Designing a nanobody against a DUF3617 family protein

A cysteine at the very end of the chain marks the site we examined on this target, a DUF3617 family protein from the Telluria group. Around it, loops and strands present a mixture of hydrophobic and charged side chains.

Target sequence: MRHITKGFLAGALIFGFAFAAPQNTWDGTYSAFSGYFLLYSNDLAEKAPPTKADRRASFAVQGAIAKTLFESIGPDQKDACGASTDLRIRSRGDLSCTHYKPDKKNPYTCHFGLDLKTGKSIAGSIC

Starting nanobody: DVQLQASGGGSVQAGGSLRLSCVASQNISYLFTLGWYRQVPGSQRERVALIYGRKIIYAGSVEGRFTISRDNAKNSIYLQMNNLKPEDSAVYYCRAEYFENYWGQGTQVTVSS

All structures and binding outcomes here were predicted by a model, and none was measured. Residues are numbered sequentially along each chain, without an antibody numbering scheme. In each round, a script changed the nanobody's best design so far, the parent.

Round 1. We began with Ile57→Val/Tyr98→Val/Phe99→Tyr. In CDR2, Ile57 grazed target Ala45 and Glu46. In CDR3, Tyr98 hydrogen-bonded to target Thr109, and Phe99 lay against target Tyr36 and Ala60. The variant ranked lower, with no reliable pose. Valine's side chain cannot hydrogen-bond, which may have contributed.

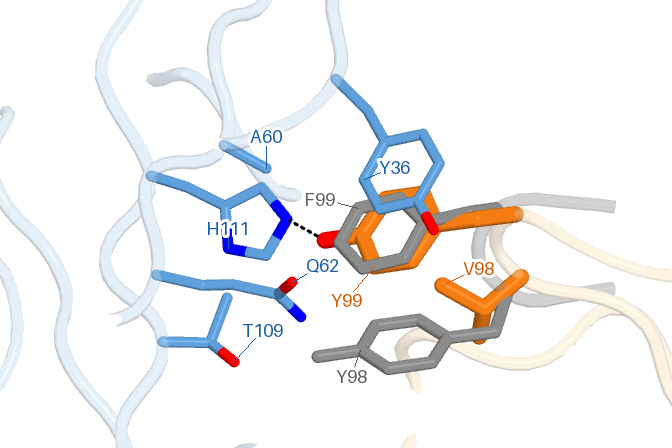
Phe99→Tyr and Tyr98→Val near target Tyr36, Ala60 and Thr109, with old side chains gray, new ones orange and target residues blue. Dashes in these pictures mark polar contacts in a single prediction; the description keeps to bonds found in a majority of the models.

Round 2. Next came Leu31→Phe/Glu97→Asp. CDR1's Leu31 touched target Leu87, Thr98 and Tyr100, while CDR3's Glu97 formed a salt bridge with target Lys47. This pair ranked lower and could not be placed confidently, so no contacts explained the result.

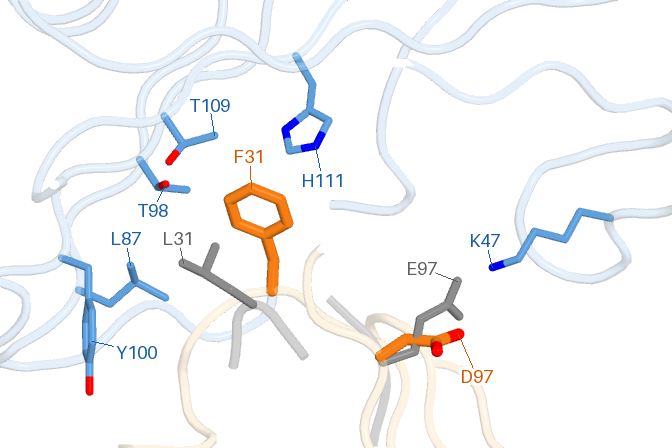
Leu31→Phe and Glu97→Asp near target Lys47, Leu87 and Tyr100.

Round 3. Leu31→Arg/Tyr52→Pro replaced the same leucine and a CDR2 tyrosine resting on target Cys81, Ile126 and Cys127. The design ranked higher and became the parent. Arg31 still touched target Leu87 and Tyr100 and added a salt bridge to Asp103. Pro52 kept target Ile126 and Cys127, and Phe99 gained target His111. Arginine plausibly suited a hydrophobic patch with an acid at its edge, though it was not tested alone.

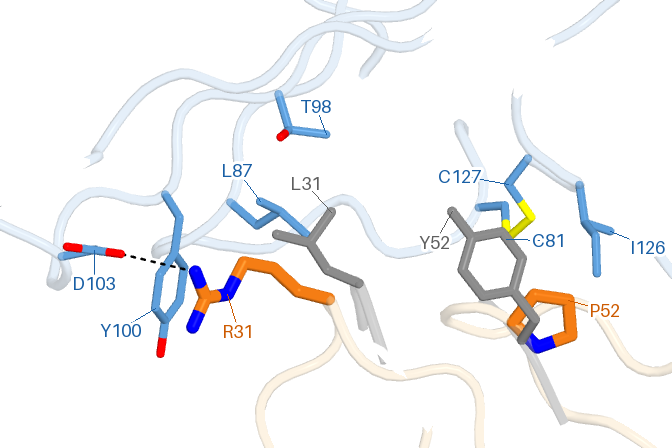
Leu31→Arg and Tyr52→Pro with target Leu87, Tyr100, Asp103, Ile126 and Cys127.

Round 4. Pro52→Leu/Arg54→Thr/Glu97→Asp altered that proline, the partner of target Lys47, and a CDR2 arginine hydrogen-bonded to the backbone of target Ala83. It ranked far lower. Asp97 kept the bridge, but Leu52 moved to target Ala45 and Thr54 had no stable contact. Losing both CDR2 footholds probably hurt.

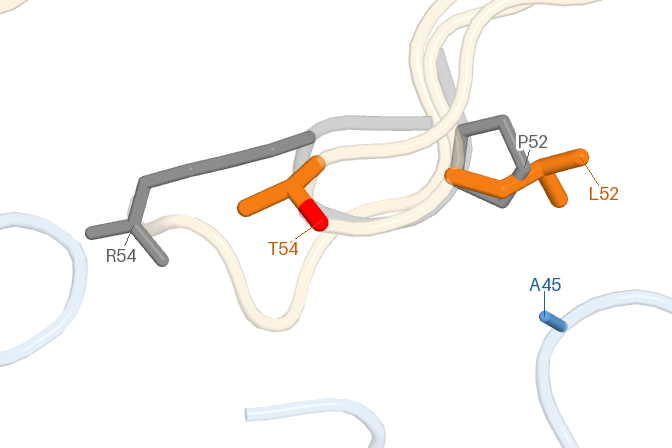
Pro52→Leu and Arg54→Thr near target Ala45, with the old binder laid onto the new pose.

Round 5. In Tyr30→Val/Ile57→Leu, the CDR1 tyrosine had rested on target Gly82, and the isoleucine had brushed target Ala45 and Ile126. The ranking was essentially unchanged, and the parent stayed. Val30 settled against target Leu87 and Tyr100 while Leu57 skimmed Ala45, apparently an even exchange.

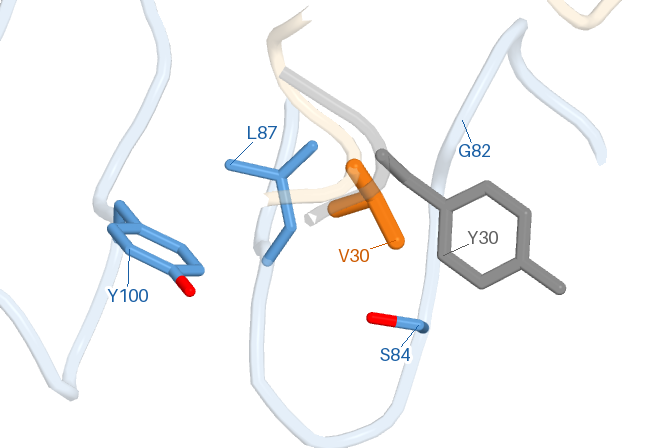
Tyr30→Val among target Gly82, Leu87 and Tyr100.

Round 6. Lys55→Asn/Phe99→Tyr changed a CDR2 lysine lying on target Cys127 and the ring contacting target Tyr36, Ala60 and His111. The result ranked lower. Tyr99 kept those neighbors and added a hydrogen bond to His111, but Asn55 only grazed target Cys81 and Cys127. The new bond may not have repaid the lost packing or the cost of taking a hydroxyl out of water.

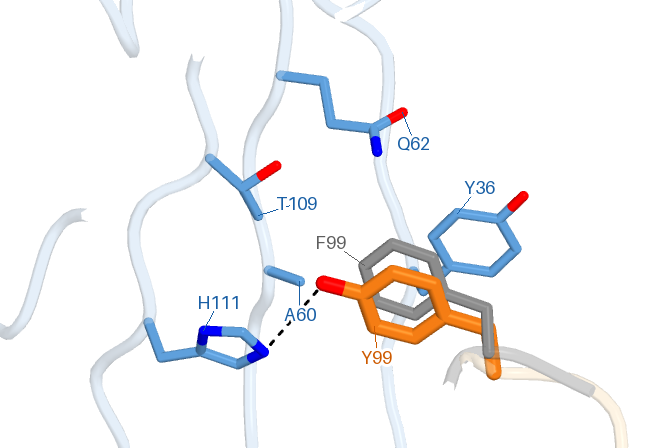
Phe99→Tyr beside target Tyr36, Ala60 and His111.

Round 7. Leu50→Asp/Glu97→Pro replaced a CDR2 leucine touching target Ala45 and the glutamate paired with target Lys47. The design ranked far lower, without a dependable pose. Proline cannot form that salt bridge, and Asp50 may have been repelled by target Glu46.

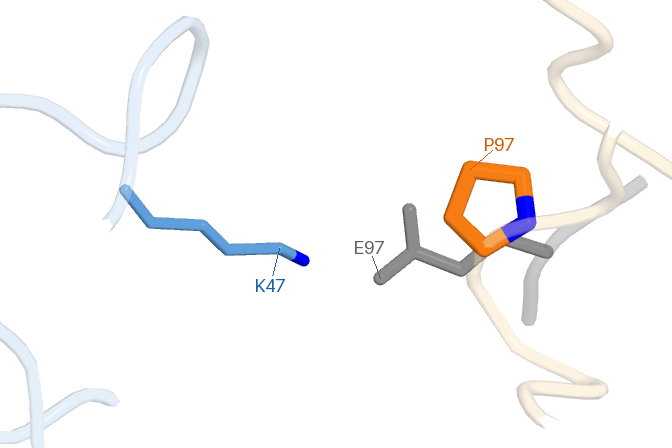
Glu97→Pro near target Lys47, with the variant laid onto the earlier pose.

Round 8. Then came Ser29→Leu/Leu34→Met/Pro52→Tyr. In CDR1, Ser29 touched target Tyr100 and Leu34 had no lasting contact, while Pro52 sat on target Ile126 and Cys127. This ranked higher, and all three changes were carried forward. Neither Leu29 nor Met34 held the target, and Tyr52 kept the proline's partners. The pose shifted, bringing Tyr30 onto target Leu87 and Tyr100 and letting Asn27 hydrogen-bond to Tyr100, although Phe99 left target His111. The benefit may have come from this repositioning.

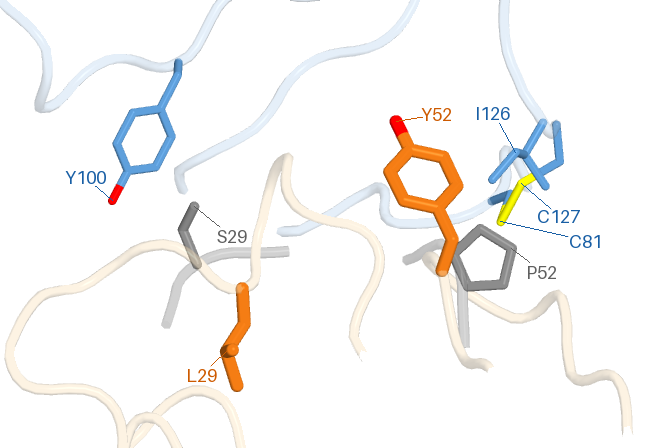
Pro52→Tyr and Ser29→Leu with target Tyr100, Ile126 and Cys127.

Round 9. Arg31→His/Arg54→Leu replaced two arginines. The first bridged to target Asp103, and the second touched target Cys81 and hydrogen-bonded to the backbone of Asp79 and Ala80. The variant ranked lower. His31 leaned on target Tyr100, and Leu54 merely skimmed its loop. Both sites probably preferred a long hydrogen-bond donor.

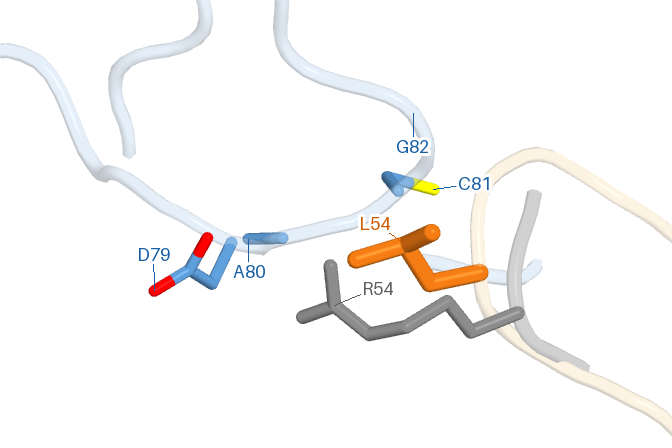
Arg54→Leu beside target Asp79, Ala80 and Cys81.

Round 10. Arg31→His/Tyr98→His again changed the partner of target Asp103, along with a tyrosine now touching and hydrogen-bonding to target His111. It too ranked lower. His31 contacted target Tyr100 without a salt bridge, His98 found no steady partner, and Tyr30 left target Leu87 and Tyr100. Histidine seemed too short at both positions.

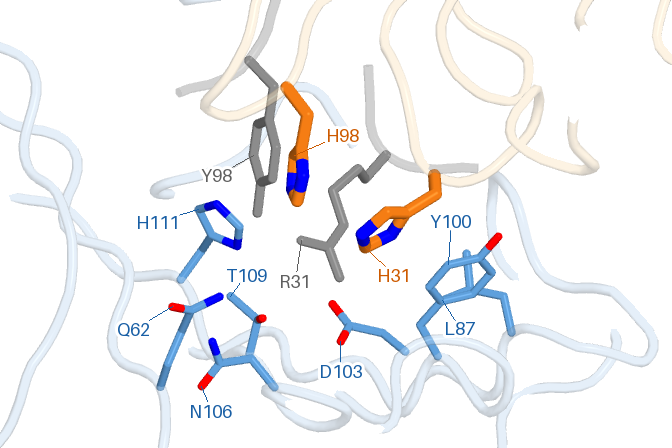
Arg31→His and Tyr98→His near target Tyr100, Asp103 and His111.

Round 11. Before Tyr52→Lys/Ile57→Thr, the tyrosine covered target Ile126 and Cys127, and the isoleucine lay against target Ala45 and Glu46. The pair ranked lower. Lys52 kept both partners and added target Cys81, but Thr57 retained only Glu46, and Arg54 lost its bond to target Ala80. More polar side chains perhaps suited these largely nonpolar contacts less well.

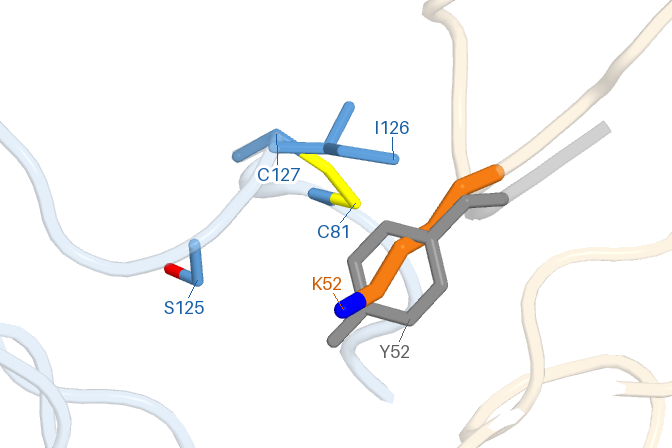
Tyr52→Lys beside target Cys81, Ile126 and Cys127.

Round 12. Tyr30→Lys/Tyr52→Leu/Tyr98→Arg replaced the tyrosines on target Leu87 and Tyr100, on Ile126 and Cys127, and on His111, respectively. The design ranked about level with the parent, which stayed. Lys30 bridged to target Asp86 and Arg98 hydrogen-bonded to target Thr109, but Leu52 kept only Cys127 and Arg54 loosened its hold. Gains and losses may have cancelled.

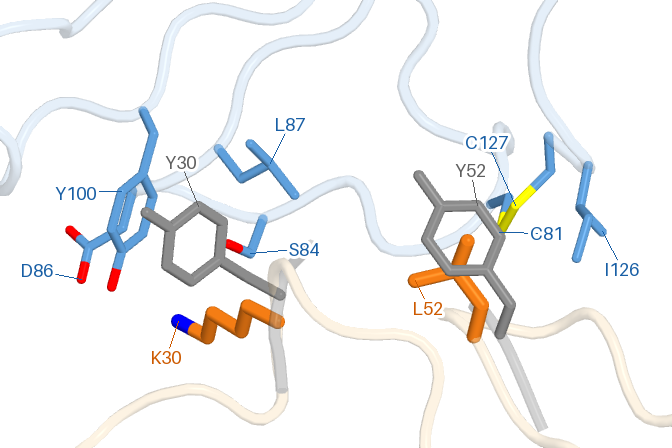
Tyr30→Lys and Tyr52→Leu with target Asp86, Leu87, Ile126 and Cys127.

Round 13. Gly53→Ser/Glu97→Tyr changed a CDR2 glycine grazing target Cys81 and Gly82, and the acid paired with target Lys47. The outcome was a lower rank. In a shifted pose, Ser53 touched target Ile126, Tyr97 had no stable contact, and Arg54 lost both backbone bonds. Either removing the charge or stiffening the loop could have been responsible.

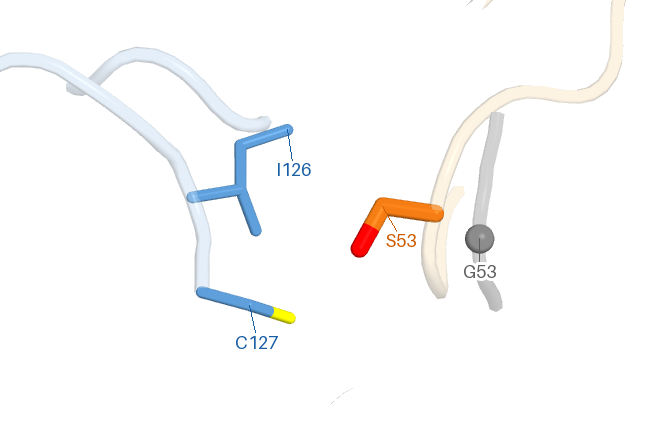
Gly53→Ser near target Ile126 and Cys127, with the old binder laid onto the new pose.

Round 14. We next saw Tyr30→Ile/Arg31→His/Phe99→Val, whose old residues contacted target Leu87 and Tyr100, Asp103, and Tyr36 and Ala60, respectively. It ranked lower. The pose moved, Ile30 kept only Leu87, and Val99 kept only Tyr36. His31 hydrogen-bonded to target Thr98 and touched Thr109 and His111, which apparently did not offset the lost bridge and reduced packing.

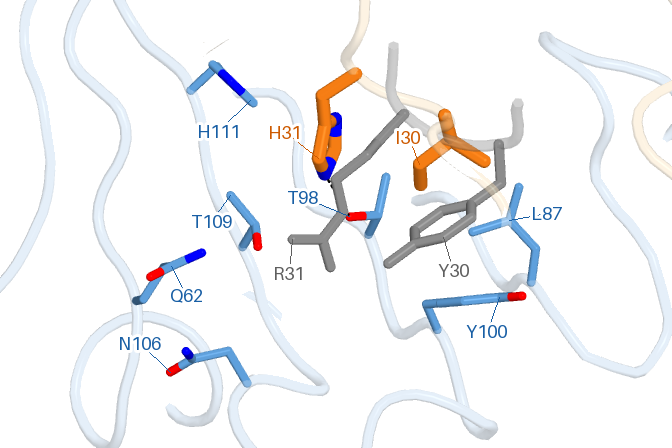
Tyr30→Ile and Arg31→His among target Leu87, Thr98, Thr109 and His111.

Round 15. Arg31→Thr/Ile57→Asn put small polar residues in place of the arginine on target Asp103 and the isoleucine on target Ala45 and Glu46. This ranked far lower. Neither new residue held the target, and the pose shifted, probably because two separate supports vanished together.

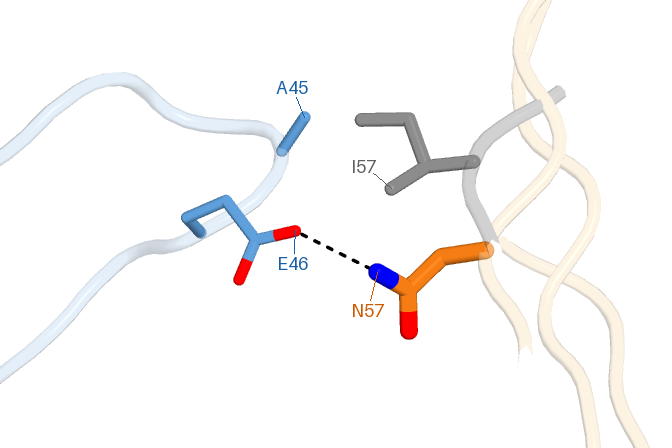
Ile57→Asn near target Ala45 and Glu46.

Round 16. Tyr52→Gly/Glu97→Asp/Phe99→Trp altered the contacts with target Ile126 and Cys127, Lys47, and Tyr36 and Ala60, respectively. The variant ranked far lower. Asp97 preserved its bridge and Trp99 added target Gln62, but Gly52 hardly reached the target. Lost packing at position 52 was a likely cause, although every design with Asp97 also ranked lower.

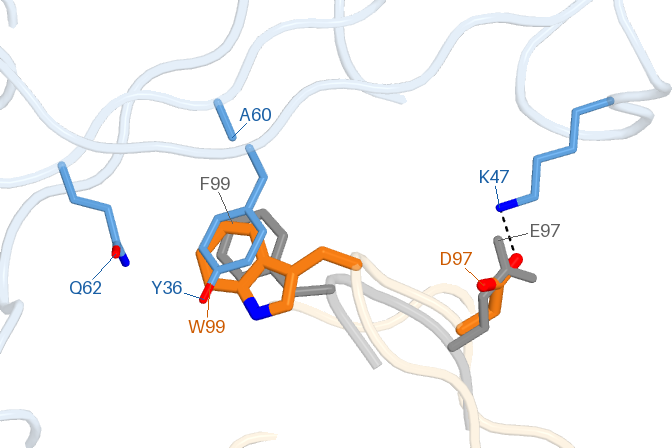
Phe99→Trp and Glu97→Asp with target Tyr36, Lys47, Ala60 and Gln62.

Round 17. Tyr30→Val/Tyr98→Arg replaced one tyrosine on target Leu87 and Tyr100 and another bonded to target His111. The design ranked higher and became the parent. Val30 kept both partners, Arg98 hydrogen-bonded to target Thr109, and Arg31 gained packing on target Tyr100. The compact valine perhaps made room for its neighbor. Each change had appeared in an earlier tie, so neither earned sole credit.

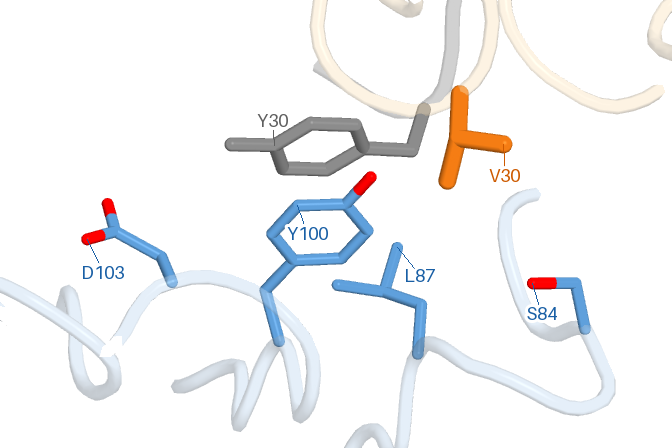
Tyr30→Val beside target Leu87, Tyr100 and Asp103.

Round 18. Glu97→Arg/Phe99→Leu changed the acid facing target Lys47 and the ring on target Tyr36 and Ala60. It ranked far lower, and no trustworthy pose emerged. Arginine would be expected to repel the lysine, and leucine offered no aromatic face.

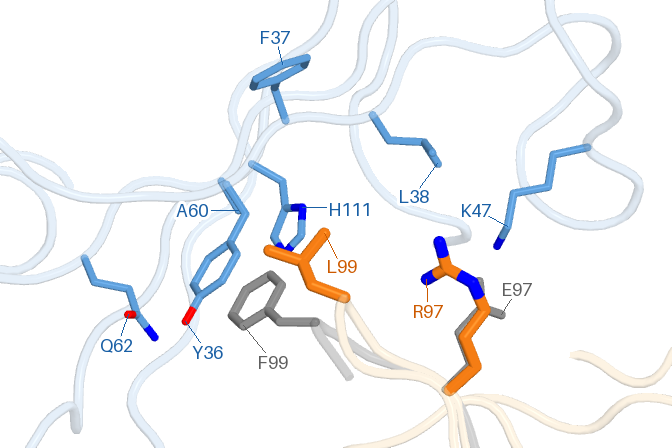
Phe99→Leu and Glu97→Arg near target Tyr36, Lys47 and Ala60, with the variant laid onto the earlier pose.

Round 19. Val30→Arg/Ile57→Thr replaced the hydrophobic contacts with target Leu87 and Tyr100, and with Ala45 and Glu46. The pair ranked lower. Arg30 turned to target Ser84 and the Gly82 backbone, Thr57 only brushed its partners, and Arg31 lost its bridge to target Asp103. Adjacent arginines may have interfered with each other.

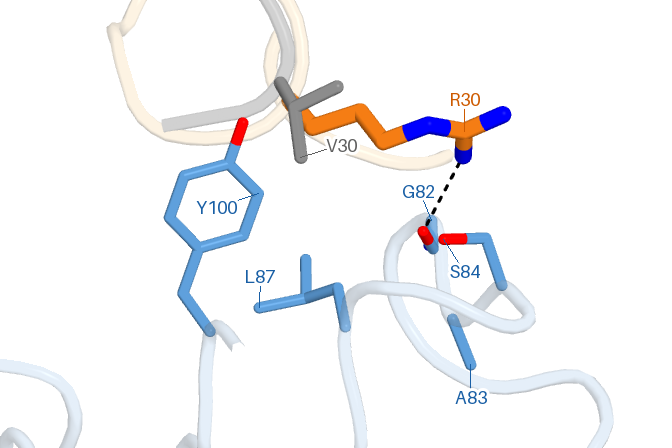
Val30→Arg among target Gly82, Ser84, Leu87 and Tyr100.

The best design came from round 17 and ranked far higher than the start, with a confidently predicted interface. It carried Ser29→Leu/Tyr30→Val/Leu31→Arg/Leu34→Met/Tyr98→Arg, with Tyr52 restored.

Final sequence: DVQLQASGGGSVQAGGSLRLSCVASQNILVRFTMGWYRQVPGSQRERVALIYGRKIIYAGSVEGRFTISRDNAKNSIYLQMNNLKPEDSAVYYCRAERFENYWGQGTQVTVSS

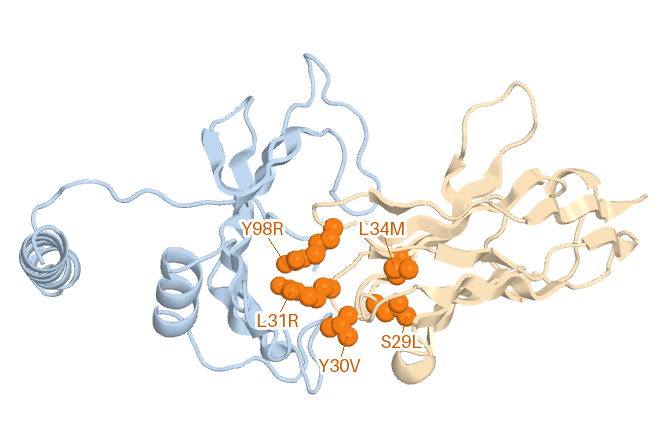
The final complex, with the target pale blue, the binder pale orange and side chains that differ from the start as orange spheres.

So what did this target want? In CDR1, the predictions favored a compact hydrophobic residue at position 30 against target Leu87 and Tyr100, and an arginine at 31 reaching target Asp103 and the Asn106 backbone. In CDR2, they favored tyrosine at 52 over target Ile126 and Cys127, arginine at 54 bonding to the backbone of target Asp79 and Ala80, lysine at 55 on target Ile126, and isoleucine at 57 on target Ala45 and Glu46. In CDR3, they favored glutamate at 97 for target Lys47, a long hydrogen-bond donor at 98 for target Thr109, and phenylalanine at 99 on target Tyr36 and Ala60.

Changes always came in groups, so these preferences remained inferences. The predictions argued against shortening the arginines at 31 and 54, leaving position 52 without a side chain, making 57 polar, and replacing Glu97 or Phe99, even with close relatives.